Substitutions in a minibinder against a peptidase S74 domain-containing protein

The target was a peptidase S74 domain-containing protein from Pseudomonadota, possibly a single domain of it. Its binding site consisted largely of loops, with contributions from strands and helices, and mixed aromatic, aliphatic and charged side chains.

Target sequence: MGWKAVRDHYRIGHIVQVVPEKGICIGSPYVHDIIVISLDRGEITRVWQDDGRGELGRYVREMREDPFKLAELVAAEDVFERSIPVFTYEGGLIIEKQCEELGWPNVTHDGAMQFDNSFSPDAGIVRIWAIDNARAGISWMTDHIAEEEAKLAEFRARLAQREADLRLLMEALPE

Starting minibinder, 63 residues: MDRRIEEIKEFLEYLGHEPDIEEIERLLVEYGYDPEKGKFIYLQPFSPQEVSSKVVSEILKNN

In silico complex, binder last:
Amino acid sequence: MGWKAVRDHYRIGHIVQVVPEKGICIGSPYVHDIIVISLDRGEITRVWQDDGRGELGRYVREMREDPFKLAELVAAEDVFERSIPVFTYEGGLIIEKQCEELGWPNVTHDGAMQFDNSFSPDAGIVRIWAIDNARAGISWMTDHIAEEEAKLAEFRARLAQREADLRLLMEALPE
Amino acid sequence: MDRRIEEIKEFLEYLGHEPDIEEIERLLVEYGYDPEKGKFIYLQPFSPQEVSSKVVSEILKNN
Repeated sequence: MGWKAVRDHYRIGHIVQVVPEKGICIGSPYVHDIIVISLDRGEITRVWQDDGRGELGRYVREMREDPFKLAELVAAEDVFERSIPVFTYEGGLIIEKQCEELGWPNVTHDGAMQFDNSFSPDAGIVRIWAIDNARAGISWMTDHIAEEEAKLAEFRARLAQREADLRLLMEALPE
Repeated sequence: MDRRIEEIKEFLEYLGHEPDIEEIERLLVEYGYDPEKGKFIYLQPFSPQEVSSKVVSEILKNN
């Protein structure tokens, strides 16, 4: 698969990454899927705004000018000049990946975008970050659950009042 | 300003929309953004990219 080949051929200055459920995505680190290219057909499947302007417009224009070239690049096997081990985490798992260079923003050999607060050549630091994130998540979720339980209790009380109101009204009906 | 908010704002401007920062922040609260601290407290099961795309889509849908 050729996410790097696509990036290099079109001289893309934006982030090029692979999102398994979408394909090759071109955008910014967080607004990532402005242009999406399918992995199976090597075809543009999404362009959020296709007015031909700027660098994003240039990429789309060049890709559409030669759709066979785009498909060829997507199907290519990327060649990486360097293989630097780095670590990230996914929940409770520490995962080793390879990259061509260190720093952020970074896209590892597999095309996955890595964020500077969750990847490092130091697995020990990554483990600390994973633990800190899990602790923060437990705290946030605990508070959120408590808030939702309070709302539910309020609605149950309101329902009970409405049921009581109806009973009073029905008891007051003439025979 | 959180970089996600900046990127959403910049992309909405690129699309010709007038960004409303309060609307962006309000939508991000669902995903763990704390407007009082001006940062995300916890990343939900959605990836950072998915959160940003969802917020952009919701804003465009409502405008």

At the outset, binder helices 1 and 3 lay against the target segment from Ser28 to Ile34 and against target Trp48, while a binder loop carrying Tyr42 reached the target helix around Trp140. All structures and binding effects described here were predicted, not measured. Each mutant was built on, and compared with, the best design so far, called the baseline.

The first mutant combined Phe11→Thr and Leu43→Pro, and predicted binding improved greatly. Binder Phe11 had rested against target Val31, Ile34 and Trp48, whereas the smaller threonine reached only Val31. In the loop, Leu43 had lacked a steady partner, but proline met target Ala136 and may have stiffened the backbone. Neither substitution could be credited alone, and both entered the baseline.

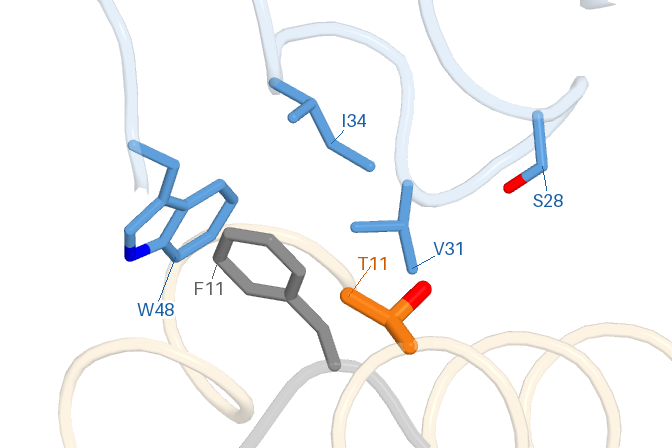
Phe11→Thr near target Val31, Ile34 and Trp48, with the old side chain gray, the new one orange and target residues blue. The close-ups each come from a single predicted structure, whose polar contacts are dashed; the text follows the consensus of the predictions, so the two can differ.

Pro43→Arg with Glu50→Thr sharply lowered predicted binding. Arginine gave up the proline's contact with target Ala136 and found no lasting replacement. Binder Glu50 had formed a salt bridge with target Lys22, while the uncharged threonine only grazed target His32. Either loss could have mattered, and the baseline stood.

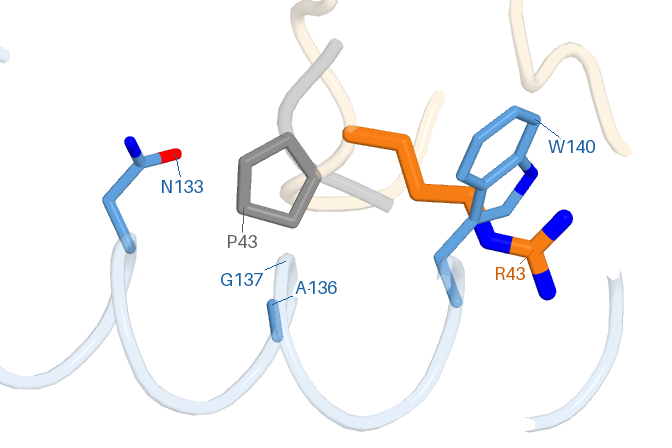
Pro43→Arg beside target Asn133, Ala136, Gly137 and Trp140.

Arg3→Leu with Tyr14→Phe was predicted to be highly detrimental to binding. Binder Arg3 had lain against target Tyr30 and Trp104 and paired with Asp116, and binder Tyr14 had touched target Leu56. The mutant could not be placed reliably, so its contacts were unknown, although leucine cannot form a salt bridge. It was discarded.

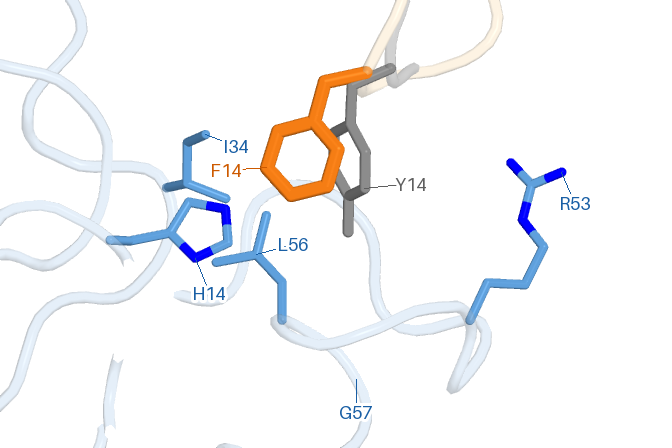
Tyr14→Phe, laid onto the earlier design's pose, near target Ile34, Arg53 and Leu56.

With Glu7→Ala and Tyr14→Lys on the binder, computed binding fell far below the baseline. Glu7 had hydrogen-bonded to target Ser28 and the backbone of Tyr30 and Val31, which an alanine side chain cannot do. Lysine would have brought a charge toward the nonpolar target Leu56. Both explanations were inferences, since this rejected mutant gave no dependable binding geometry.

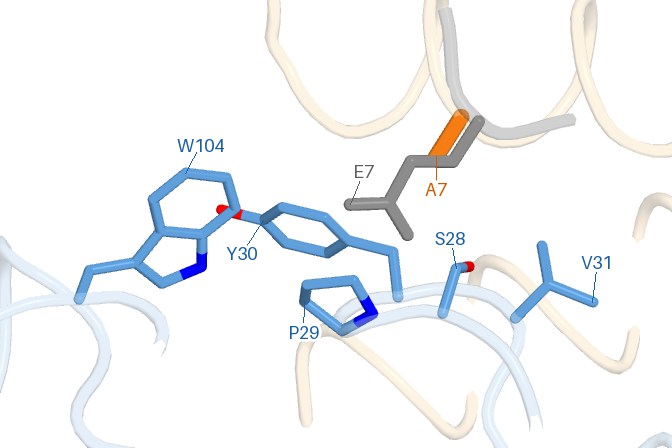
Glu7→Ala beside target Ser28, Pro29, Tyr30 and Val31.

Following Tyr42→Phe and Glu50→Asp, the modelled complex was less stable. Phenylalanine still leaned on target Trp140, and aspartate still paired with target Lys22. One side chain had lost a hydroxyl and the other a methylene, but the contacts did not explain the decline. Neither was kept.

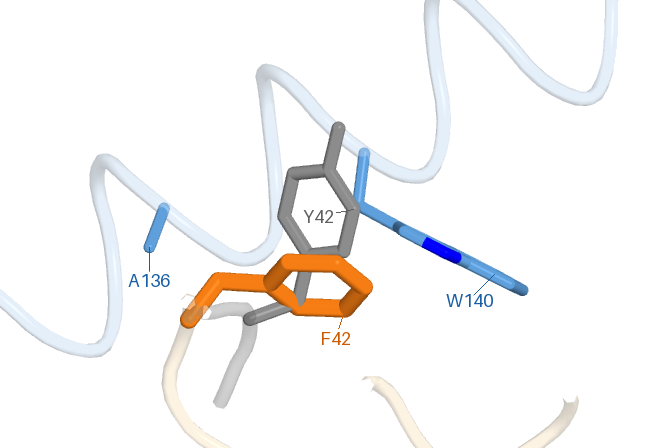
Tyr42→Phe next to target Ala136 and Trp140.

For Arg4→Met with Ile41→His, predicted binding improved. Methionine lay against target Tyr30 as arginine had, offering the ring a flexible, uncharged partner. Histidine brushed target Trp140, where isoleucine had made no steady contact. Binder Gln49 also gained a hydrogen bond to the backbone of target Pro29, although binder Arg3 and Pro48 lost some packing. The pair became part of the baseline, its separate effects unresolved.

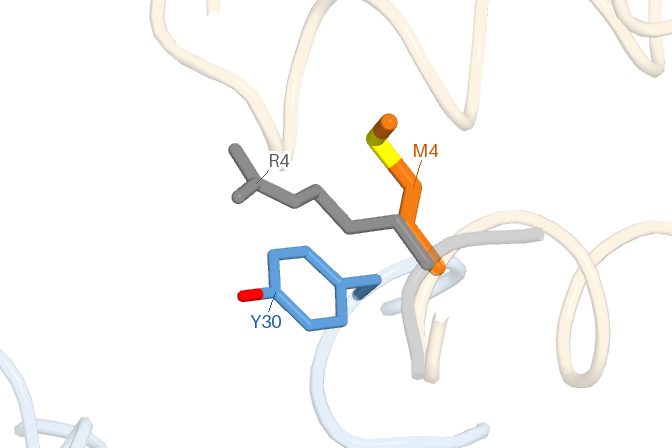
Arg4→Met beside target Tyr30.

Pro48→Trp together with Glu50→Asp reduced predicted binding. The large tryptophan touched target Tyr30 just as proline had, and aspartate retained the bridge to target Lys22. In the binder loop, Tyr42 lost a hydrogen bond to target Asn133 and Pro43 lost contact with target Trp140. Asp50 had now appeared in two rejected mutants, though never alone.

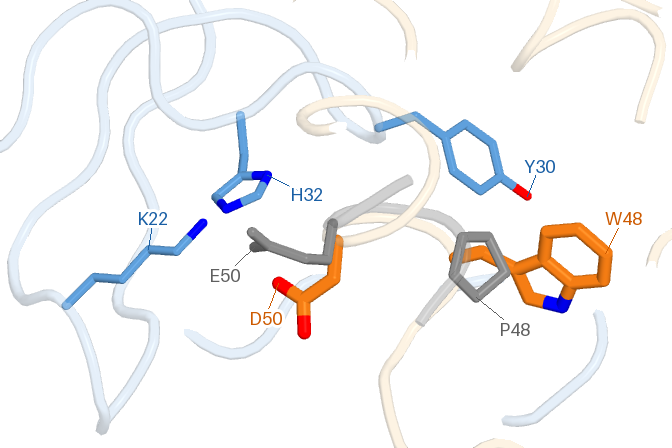
Glu50→Asp and Pro48→Trp with target Lys22, Tyr30 and His32.

The combination of Glu7→His, Glu50→Asp and Ser57→Gly was expected to harm binding severely. Histidine sat against target Pro29, Tyr30 and Trp104 but made none of the glutamate's hydrogen bonds, suggesting that packing was a poor replacement for them. Aspartate kept its salt bridge, while glycine may have loosened binder helix 3. The baseline was unchanged.

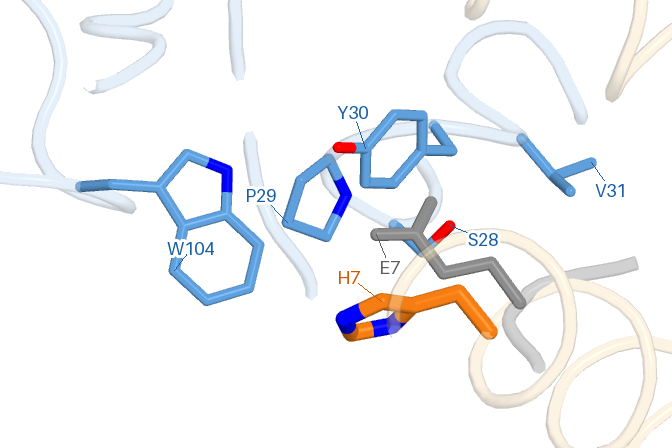
Glu7→His among target Ser28, Pro29, Tyr30, Val31 and Trp104.

Arg3→Lys and Ser52→Thr sent computed binding steeply down. Lysine preserved the contacts with target Trp104 and Asp116. Serine had touched target Tyr30 and Val31, whereas threonine left Val31 and added a hydrogen bond to the Tyr30 backbone. Binder Tyr42 lost its bond to target Asn133. These modest shifts did not clearly explain so large a drop, and neither substitution was retained.

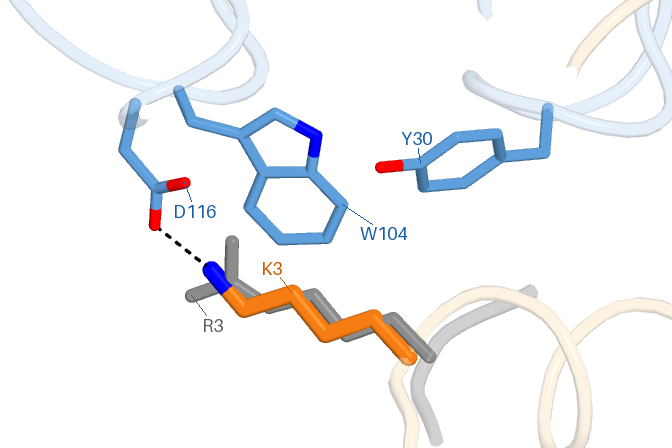
Arg3→Lys near target Tyr30, Trp104 and Asp116.

After Glu7→His and Pro43→Val, the complex was predicted to be less stable. Histidine again rested on the target loop without hydrogen-bonding to it. Valine met target Asn133 in place of the proline's partners in this baseline, Trp140 and Met141. Binder Tyr42 and Gln49 also lost hydrogen bonds, and the mutant was set aside.

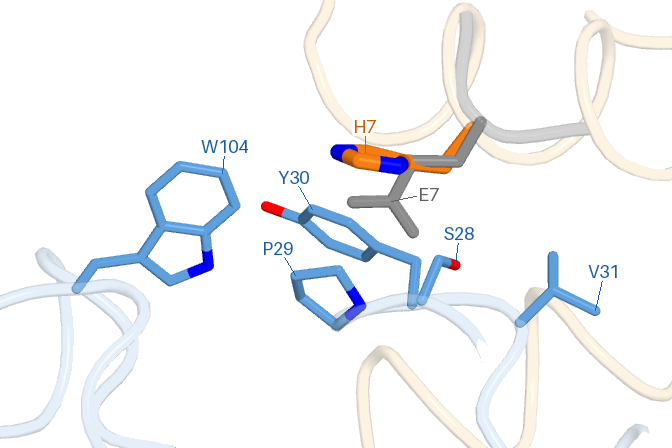
Glu7→His beside target Ser28, Pro29, Tyr30 and Val31.

For Ser52→Gln with Leu60→Asn, predicted binding deteriorated greatly. No trustworthy arrangement of the complex emerged. Serine had fitted against target Tyr30 and Val31, where glutamine may have been too long. Leu60 had lacked a steady target contact, but asparagine is less suited to a helix and might have disturbed the binder itself. Both were dropped.

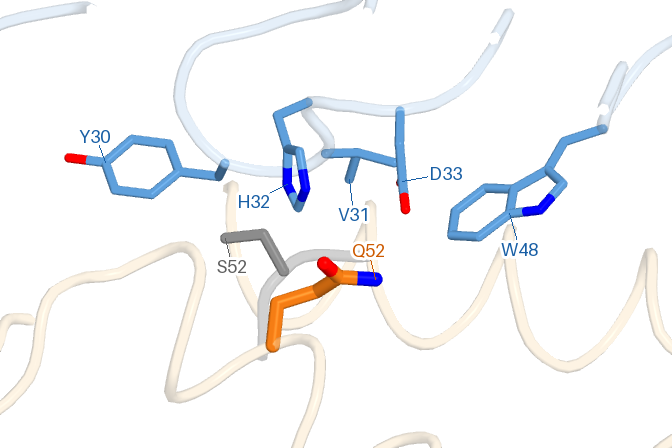
Ser52→Gln near target Tyr30, Val31, His32 and Trp48.

Ile8→Leu with Leu60→Tyr strongly lowered modelled binding. Leucine made fuller contact with target Val31 than isoleucine had, and tyrosine skimmed target Gln49. Binder Ser57 gained packing against target Trp48, while binder Tyr42 lost its bond to target Asn133. The contacts offered little reason for the size of the loss, and the baseline remained.

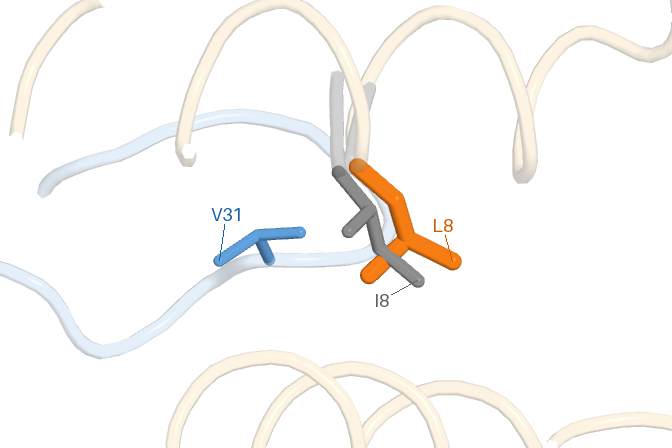
Ile8→Leu next to target Val31.

Glu50→Asn with Val56→Phe was predicted to be very damaging to binding. Neutral asparagine escaped the like charge of target Asp33 but forfeited the salt bridge to Lys22. Phenylalanine kept the valine's partners, target Val31 and Trp48, while several other contacts rearranged, perhaps to accommodate its bulk. The pair was not carried forward.

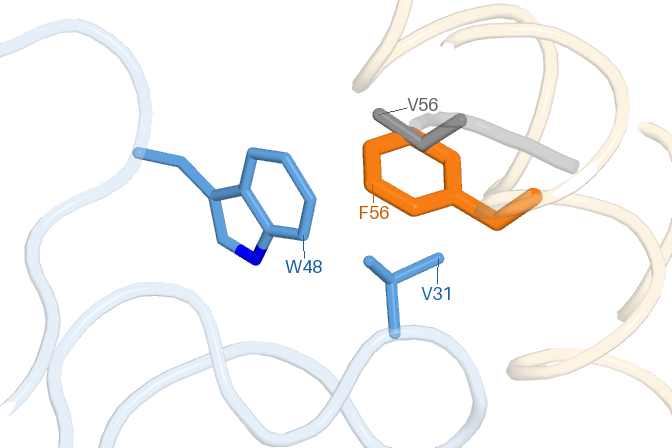
Val56→Phe beside target Val31 and Trp48.

With Glu7→Ile, Tyr42→Trp and Glu50→Lys, computed binding dropped far below the baseline. The binder's position was uncertain, so only the old contacts offered clues. Isoleucine could not reproduce the hydrogen bonds of Glu7, tryptophan replaced a tyrosine bonded to target Asn133, and lysine would have faced the like charge of target Lys22. All three were discarded.

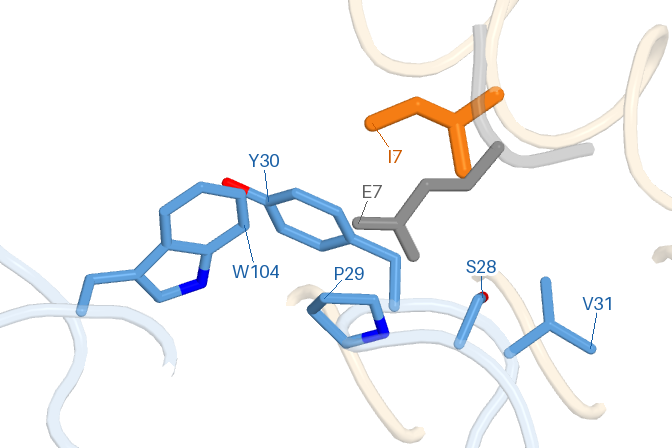
Glu7→Ile near target Ser28, Pro29, Tyr30 and Val31.

Following Glu7→Gln and Gln49→Ile, the modelled complex was far less stable, and had no reliable geometry. Binder Gln49 had hydrogen-bonded to target Gln17 and the Pro29 backbone while lying against Tyr30, His32 and Phe115. Isoleucine lacked the amide for those bonds, and glutamine at position 7 kept the glutamate's shape without its charge. Either might have been responsible, and the baseline stood.

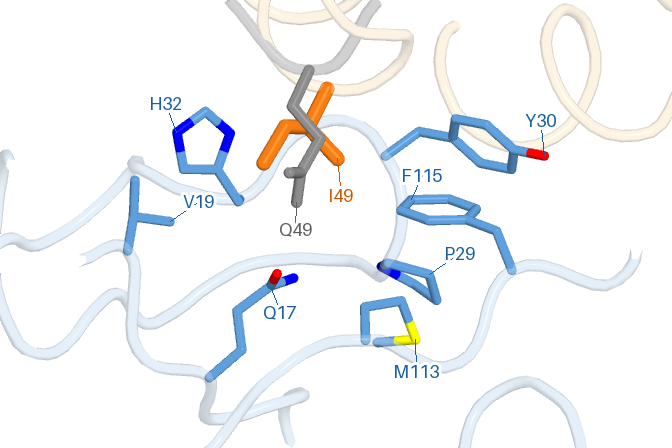
Gln49→Ile among target Gln17, Pro29, Tyr30, His32 and Phe115.

For Thr11→Phe, Phe46→Lys and Ser52→Ala, predicted binding improved. The restored phenylalanine reached target Trp48 as well as Val31 and Ile34. Alanine stayed against target Tyr30 but left Val31, and binder position 46 had no steady partner before or after. The binder loop shifted its packing toward target Asp132, Asn133 and Gly137, and the Tyr42 hydrogen bond to Asn133 disappeared, so that bond was apparently dispensable. All three entered the baseline. The result hinted, without proving it, that Pro43 rather than Thr11 had driven the first gain.

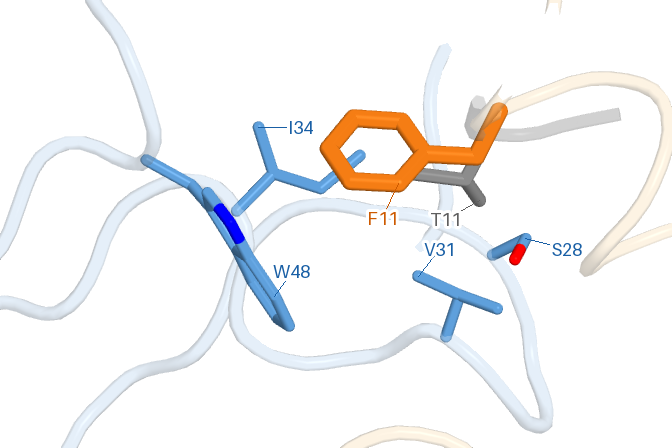
Thr11→Phe near target Val31, Ile34 and Trp48.

Phe11→Tyr with Gln44→Phe sharply reduced predicted binding. Tyrosine kept the same target partners, though its hydroxyl may have suited that nonpolar patch poorly. The backbone of binder Gln44 had hydrogen-bonded to target Asn133, whereas Phe44 only brushed target Asn117. Binder Ser53 also lost a hydrogen bond to target His32. Neither substitution was kept.

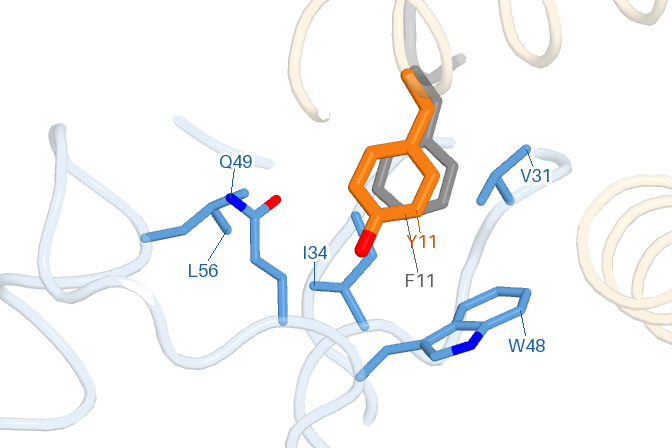
Phe11→Tyr among target Val31, Ile34, Trp48 and Leu56.

Met4→Ile, Glu7→Ala and Ser57→Glu were together expected to be highly detrimental to binding. Isoleucine stayed on target Tyr30, and Glu57 gained a salt bridge to target Arg46 and firmer contact with Trp48. Alanine, however, retained only packing against target Tyr30, and binder Gln44 lost its backbone bond. The new salt bridge apparently could not offset the losses, and the mutant was rejected.

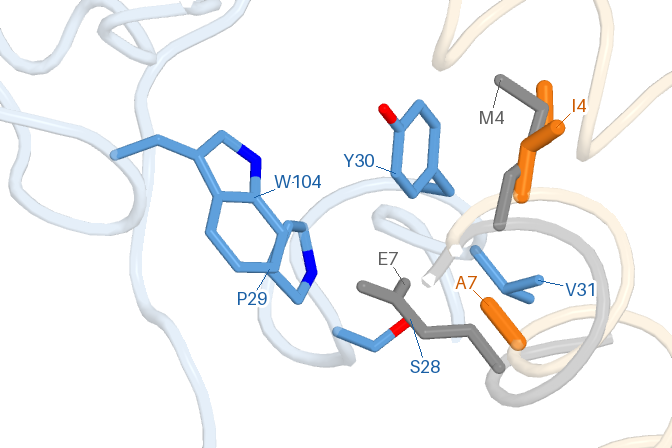
Glu7→Ala and Met4→Ile near target Ser28, Pro29, Tyr30 and Val31.

The best design overall carried Arg4→Met, Ile41→His, Leu43→Pro, Phe46→Lys and Ser52→Ala, with position 11 back at phenylalanine. It was predicted to bind far better than the starting design, and its interface was modelled with confidence.

Final sequence: MDRMIEEIKEFLEYLGHEPDIEEIERLLVEYGYDPEKGKFHYPQPKSPQEVASKVVSEILKNN

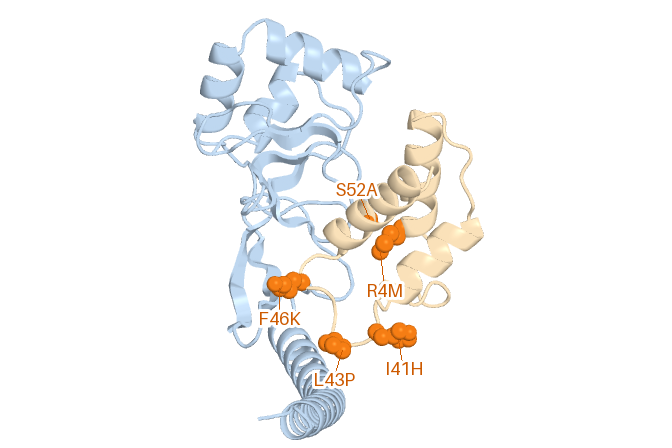
The final complex, with the target pale blue, the binder pale orange and side chains that differ from the start as orange spheres.

The predictions most consistently favored glutamate at binder position 7, hydrogen-bonded to target Ser28 and the backbone of Tyr30 and Val31. Every mutant that replaced it fared worse, although each carried other substitutions too. The preferred polar set also included binder Arg3 at target Trp104 and Asp116, binder Gln49 at target Gln17, binder Glu50 at target Lys22, and binder Ser53 at target His32 and Asp33.

Around these, the predictions favored nonpolar cover for target Tyr30 from binder Met4, Pro48 and a small Ala52. Binder Phe11 spanned target Val31, Ile34 and Trp48, binder Val56 added contact with that tryptophan, and binder Tyr14 covered target Leu56. Tyr42 and Pro43 set the binder loop against the target helix. The changes to avoid, on the evidence of combined substitutions, were removing the hydrogen-bonding groups at binder positions 7 and 49, replacing Arg3 or Pro43, shortening Glu50 or changing its charge, and adding bulk at positions 48, 52 or 56.